Scientist: The target is acyl-coenzyme A thioesterase THEM4 from Rhodothermales: MAAPTDPEFLNALGRMADMGAKGLKLPPPVFHEMKAEPLDFQRGDANGLGASMKVRFPVLEQWQNPMGHMQGGAIAMAMDNVIGPLSYLAAPPSATTQMNLTYLAPITPEAEHIEIEARVTMLAGRSVVIDAELTLPDGTIAALARATSVIVRPKK

The starting minibinder is: SVRERYQYLMLMLVAHSKARRKARERGLTPEEQRRAIRRFAAESFIKNRGEGKLGEFLALLDEVLEEAQ

Backbone model:
């Protein structure tokens, strides 16, 4: 049978993530909806400083505005689908209070994909800062993001 | 822990992506691609977590690969 290994692998991995894990959806549904492809993950120091994640996303028709450019809200969602997992996996438990985006160039279907790399760039007191950069295949930086989070304490 | 399991999942996803790209570039058979997944996963795990729990990680990956057949 010539079934694609990708769907079979992802299904098996999803079941592994769910076995005994109280029904958590890992990866989350939006990860699949955007067809995210993780390319790299590196754990930082003991507190997560310097941790990074790189994810590739295809430029999908459903996320385009009438001009054929990827909508700013879809760019933000793609950014969050790298920043969020990175924060959960590598940084202290925190709640995001701000995400700032700068849109620098249009993203069109001719690019075929985008790559987003996020990094924990600062731990200052109770603040966690994650910076992300979205690049096109030709090396153009098309968007930047900075997320700021506050480290949460366990409930007493 | 759930975080540890999610980290393992992420490393396995990265390895799968690297192996898929190599398979497209080199024309790997399914068996060669499965071996590449395992190799990339081991390399990535060692880089991120060291060798202490490598055996546990690879045993879980082997279960995933076996189920995916």

All structures and binding outcomes here are computed, not measured.

Is the effect of L13S/L61H on affinity positive, negative, or null? Binder L13 rests against target L13 and P38, while binder L61 grazes target F9.

Colleague: Strongly negative in the prediction, with no reliable bound structure. Both edits replace leucine with a polar residue, which may disturb the interface or the binder's fold.

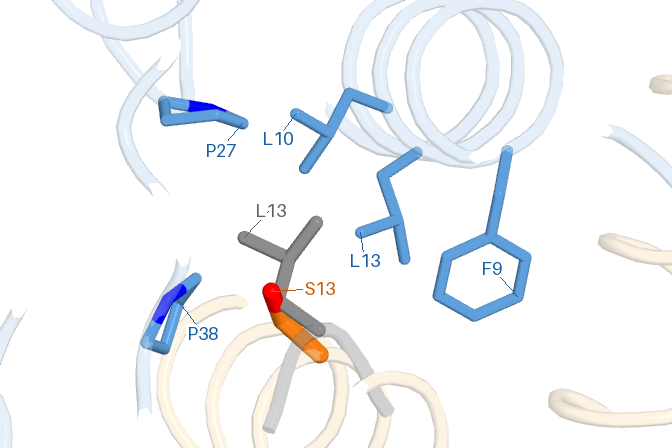
L13S near target L13 and P38, with the old side chain gray, the new one orange and target residues blue. Dashes in these pictures mark polar contacts in a single prediction; the discussion ignores those that don't recur across predictions.

Scientist: Verdict on Y6F/R49K/L60F? Y6 contacts target L26, Y88 and L89, R49 sits near target R43, and L60 brushes target M16.

Colleague: Predicted detrimental. F6 adds target P85 and F60 meets target M16 and A17, but binder N48 loses a hydrogen bond to target F41. No single edit can be blamed.

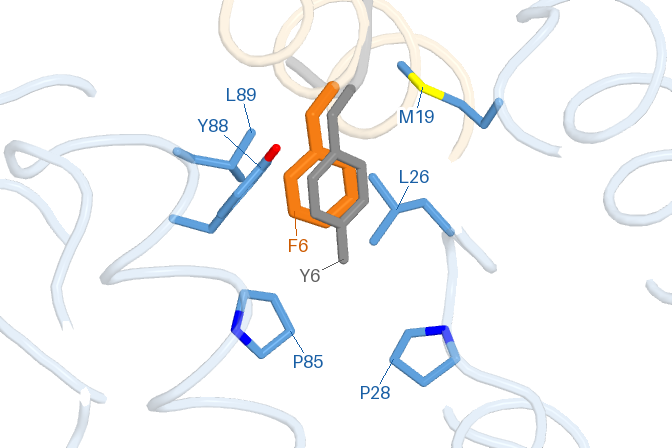
Y6F among target L26, P85, Y88 and L89.

Scientist: What's V2H/R3V likely to do to binding? V2 skims target L24 and Y88; R3 hydrogen-bonds to the target backbone at Y88, L89 and A91.

Colleague: Likely diminish it. H2 reaches target A21, but valine's side chain cannot make arginine's hydrogen bonds, a plausible cost.

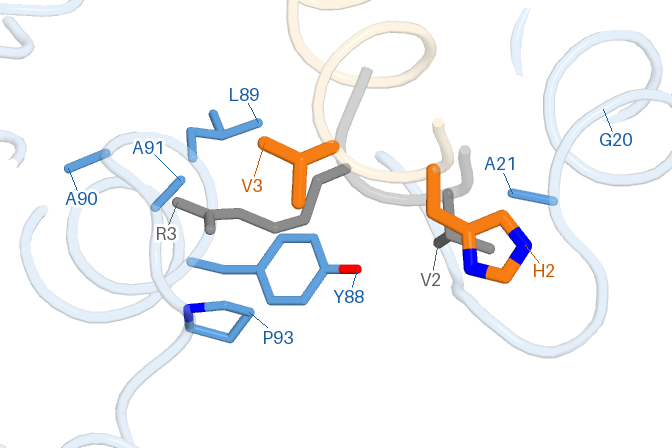
V2H/R3V beside target A21, Y88, L89 and A91.

Scientist: After V14L, how well does this binder bind? V14, in helix 1, lies against target P38, L39 and D40.

Colleague: Probably less well. Leucine keeps those partners, but binder M10 loses target P38, F41 and M53. The extra bulk may lever the helix away.

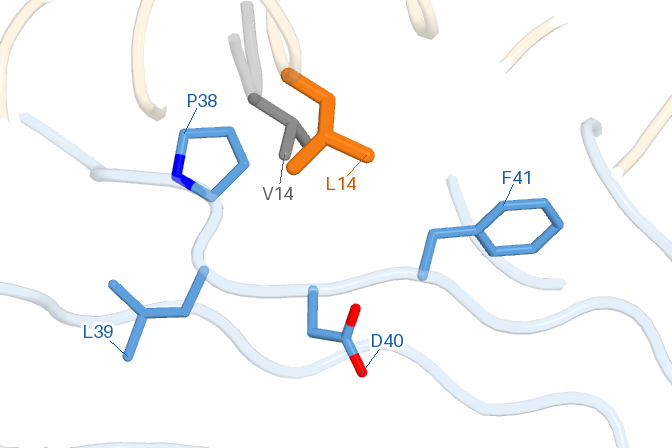
V14L against target P38, L39 and D40.

Scientist: Tell me if R21L compromises binding. R21 only just reaches target E37, L39 and R56.

Colleague: It doesn't; predicted binding strengthens, and this mutant becomes the parent sequence. L21 settles against target L39 and R56, probably gaining nonpolar contact while removing a positive charge near that arginine.

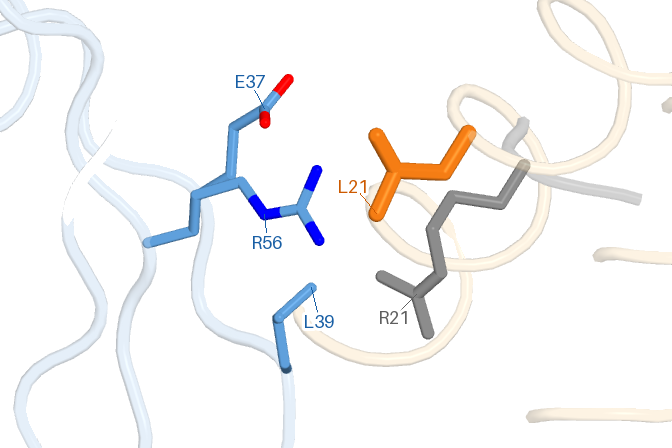
R21L beside target E37, L39 and R56.

Scientist: Is the effect of Q7M/K18F positive, negative, or null? Q7 touches target F41 and hydrogen-bonds to the target's L89 backbone; K18 grazes target L39.

Colleague: Predicted to be strongly negative. No convincing complex emerges. Losing glutamine's hydrogen bond may matter, but the edits aren't separated.

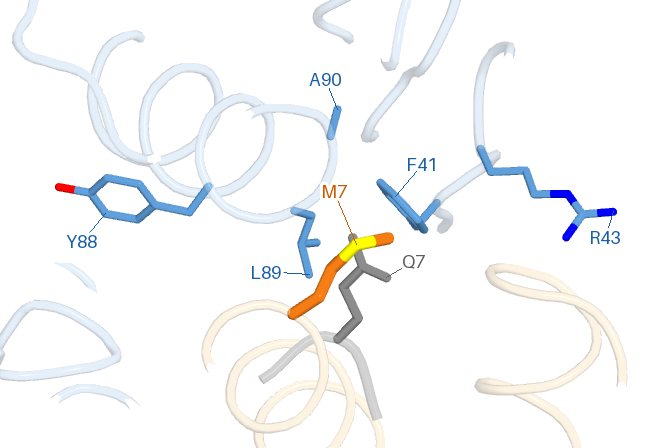
Q7M near target F41 and L89.

Scientist: Verdict on R5Q/E67R? R5 hydrogen-bonds to the target's M16 backbone, and E67, in helix 3, forms a salt bridge with target R15.

Colleague: Neutral, as modelled, so the parent sequence stays. Q5 keeps the hydrogen bond, and R67 retains a backbone bond to target R15 despite their like charges. That salt bridge seems dispensable.

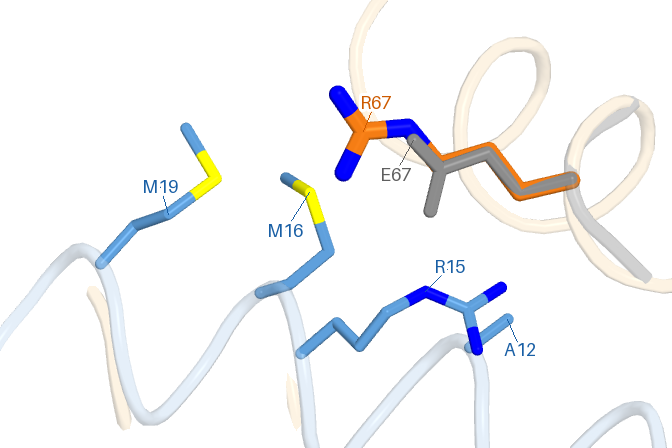
E67R beside target R15 and M16.

Scientist: What's Y6R likely to do to binding? Y6 now contacts target A21, L24 and L26 and hydrogen-bonds to the target's A17 backbone.

Colleague: Likely diminish it greatly, leaving no dependable placement. A charged side chain probably suits this nonpolar patch less than a ring does.

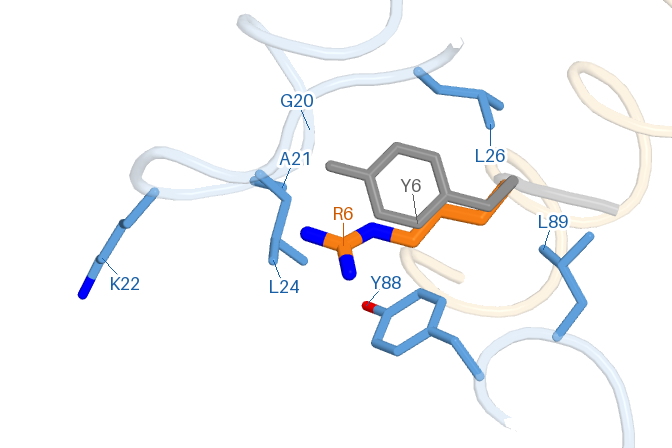
Y6R laid onto the earlier design's pose, near target A21, L24 and L26.

Scientist: After L9Y/H16Y/K47R, how well does it bind? L9 touches target L13, M16, A17 and L26; H16 meets target D6 and F9; K47 rests on target Q42.

Colleague: Probably better, and all three edits carry forward. Y9 hydrogen-bonds to target H32, Y16 keeps histidine's partners, and R47 forms a salt bridge with target D40. Either new polar interaction could contribute.

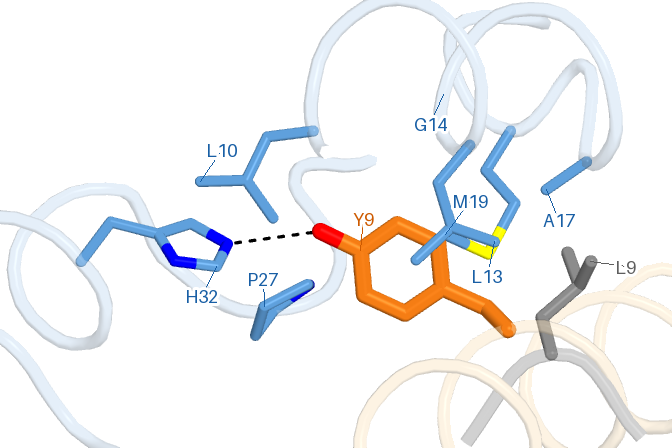
L9Y among target L13, A17, P27 and H32.

Scientist: Tell me if N48S compromises binding. N48, in helix 2, hydrogen-bonds to the target backbone at F41 and R43.

Colleague: Yes, predicted binding is compromised. Serine hardly contacts that stretch and is probably too short to make those bonds.

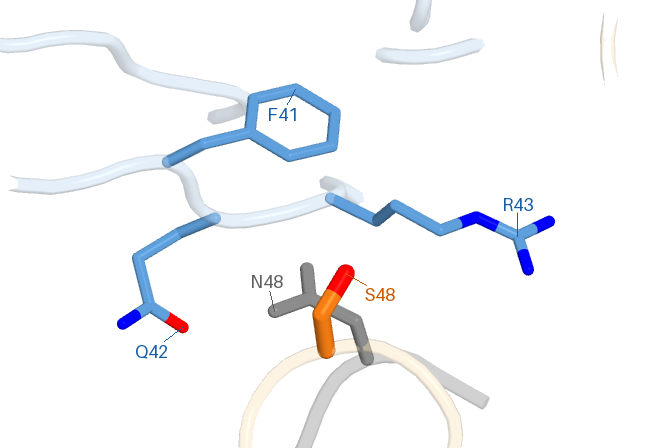
N48S alongside target F41, Q42 and R43.

Scientist: Is the effect of Y6I/N48W positive, negative, or null? Y6 now touches target M19, L26, P27, Y88 and L89, and N48 has those same backbone bonds.

Colleague: Negative, by prediction. I6 loses target L26 and P27. W48 covers target F41 through R43 and A90, but lacks asparagine's side-chain hydrogen bonds. Either loss might be responsible.

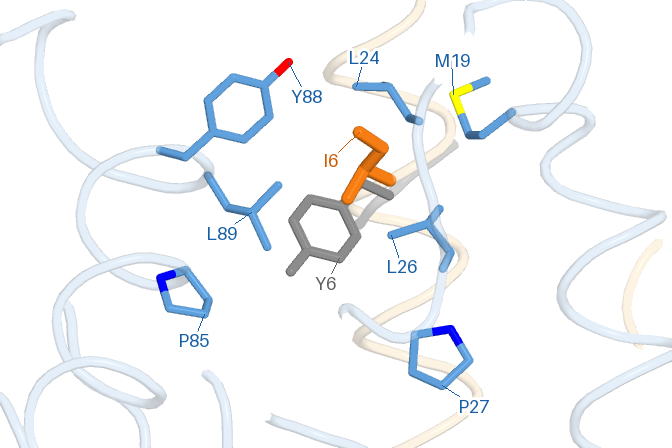
Y6I among target M19, L26, P27 and Y88.

Scientist: Verdict on Y8M/S17W? Y8 brushes target M16; S17 touches target E37 and hydrogen-bonds to the target's P38 backbone.

Colleague: Predicted neutral, so neither is kept. M8 has no consistent partner, and W17 lies against target E37 and P38, perhaps offsetting its lost hydrogen bond with packing.

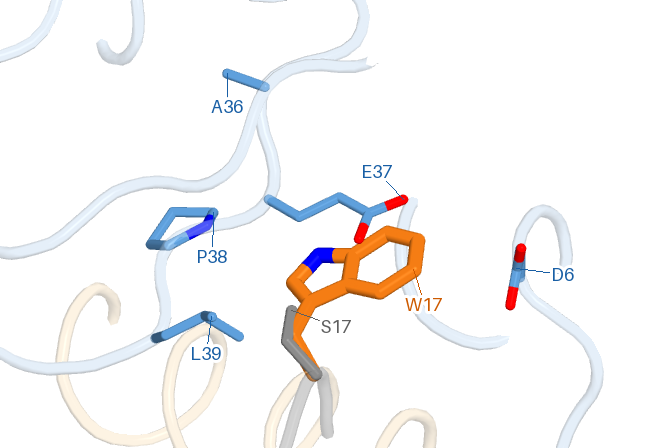
S17W beside target E37 and P38.

Scientist: What's V2E/Y9V/R47K likely to do? V2 skims target L24, L26 and Y88; Y9 contacts target L13, A17, M19, P27 and H32; R47 pairs with target D40.

Colleague: Likely diminish binding sharply. Removing the tyrosine ring may contribute, but without a trustworthy complex the contacts can't say.

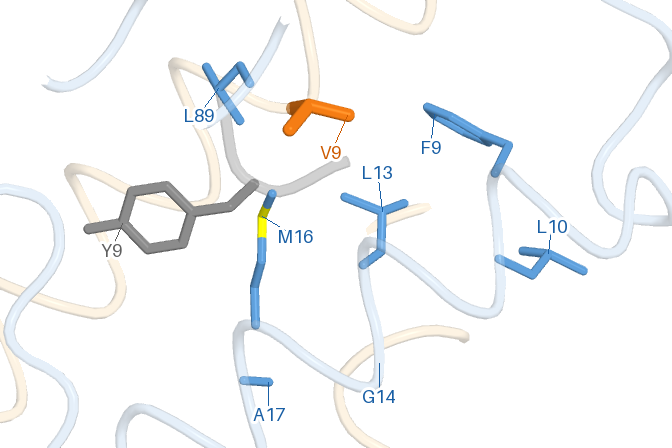
Y9V near target L13 and A17.

Scientist: After R47L/A68D, how well does it bind? R47 has that salt bridge, and A68 touches target E8.

Colleague: Probably less well. L47 makes no lasting contact, while D68 sits against target E8 and F9. The lost bridge and the neighbouring negative charges are both possible causes.

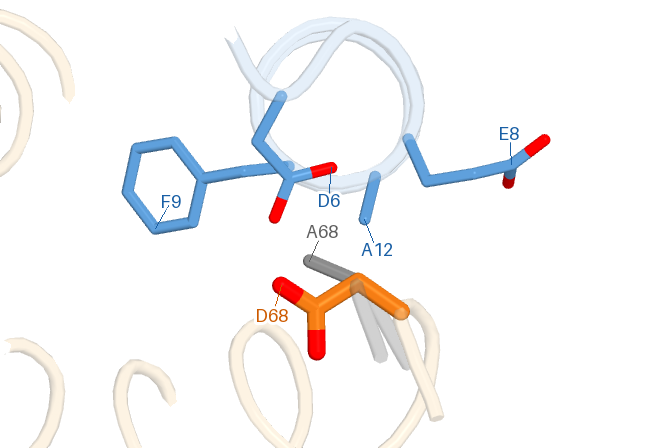
A68D beside target E8 and F9.

Scientist: Tell me if Y6R/Y9V/M12A compromises binding. Both tyrosines contact target M19 and P27, among others, and M12 touches target L13 and M16.

Colleague: Yes, it's expected to weaken. Here R6 finds a place, hydrogen-bonding to target Y88, but V9 keeps only target L13 and A17, and binder A12 scarcely reaches the surface. Reduced nonpolar packing is a likely reason.

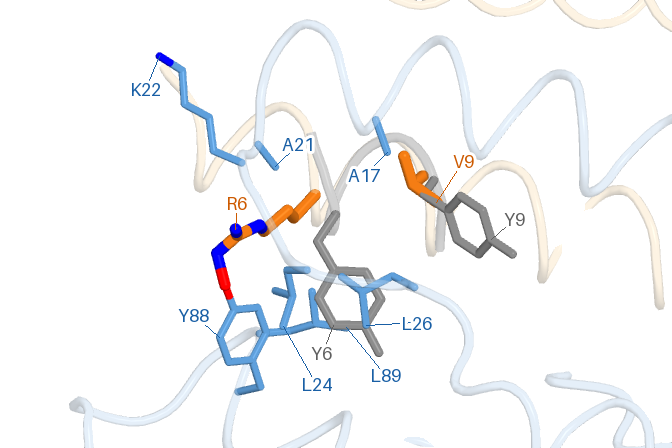
Y6R/Y9V near target A17, L24, L26 and Y88.

Scientist: Is the effect of L13Y/R49F positive, negative, or null? Binder L13 touches target L13 and P38, while R49 has no regular partner.

Colleague: Positive in the prediction, and both edits join the parent sequence. Y13 spans target L10, P27, F31, H32 and P38, and F49 lies against target R43. Tyrosine may fill its site more fully, and aromatic rings often suit arginine, but their contributions can't be separated.

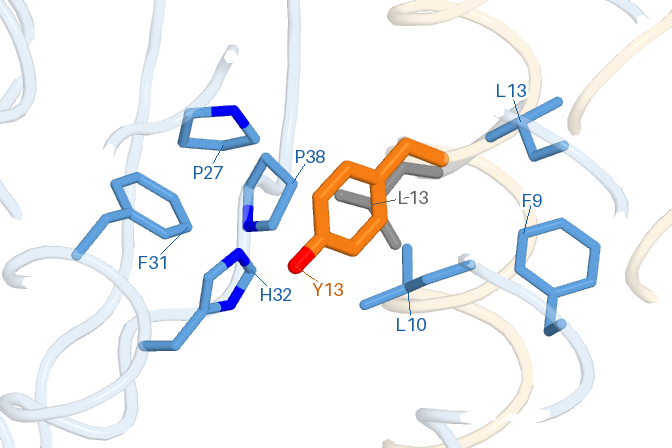
L13Y among target L10, P27, F31, H32 and P38.

Scientist: Verdict on R20Y/N48F? R20 forms a salt bridge with target D6, and N48 still bonds to the target backbone at F41 and R43.

Colleague: Detrimental, as computed. Y20 only grazes target D6 and E37, while F48 covers target F41 through R43 without side-chain hydrogen bonds. The rings apparently can't replace those polar interactions.

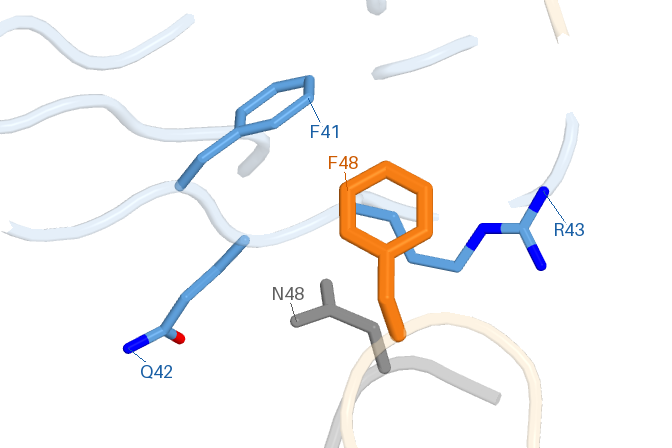
N48F alongside target F41, Q42 and R43.

Scientist: What's R3M/R5H/P30Q likely to do? R3 touches target L89 and bonds to the target backbone at A90 and A91. R5 contacts target A17, and P30 meets target A2 and A3.

Colleague: Likely diminish binding. M3 keeps only target L89, H5 shifts to target G20 and A21, and Q30 moves to target T5. Losing R3's hydrogen bonds may again contribute.

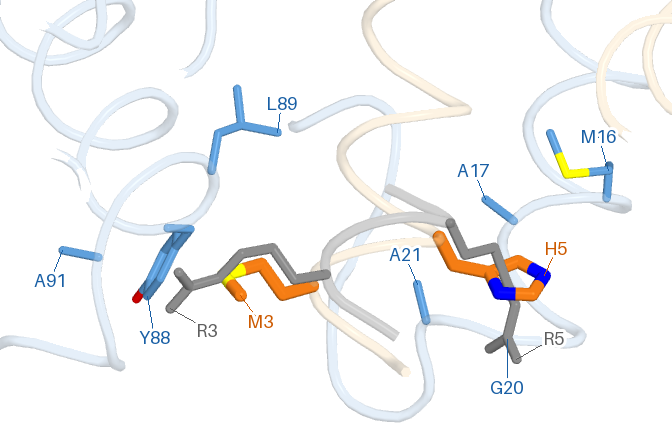
R3M/R5H near target G20, A21, L89 and A91.

Scientist: Which design comes out best overall?

Colleague: The one carrying L9Y/L13Y/H16Y/R21L/K47R/R49F, with a confidently modelled interface and far better predicted binding than the start: SVRERYQYYMLMYVAYSKARLKARERGLTPEEQRRAIRRFAAESFIRNFGEGKLGEFLALLDEVLEEAQ

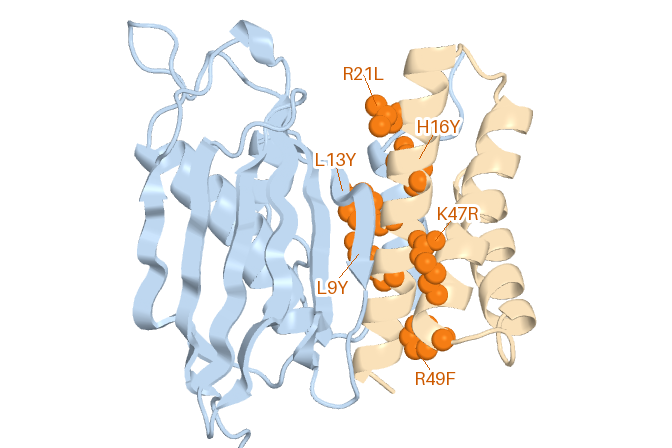
The final complex, with the target pale blue, the binder pale orange and side chains that differ from the start as orange spheres.

Scientist: So what does this target want from a binder?

Colleague: The predictions favor an aromatic and nonpolar face on helix 1: tyrosines at 6, 9, 13 and 16, methionine at 10, a compact valine at 14 and leucine at 21. Helix 3 adds nonpolar contact through V64 and L65 around target F9.

Around that face, they favor side chains that hydrogen-bond to the target backbone, namely binder R3, Q7 and N48, plus arginines at 20 and 47 facing target D6 and D40, and a ring at 49 against target R43. Many of these preferences rest on combined edits or contacts alone.

The single edits argue most clearly against arginine at 6, leucine's extra bulk at 14 and serine at 48. More tentatively, the predictions disfavor small residues at 9 and 13, and trading the hydrogen bonds at 3, 7 or 48 for nonpolar packing.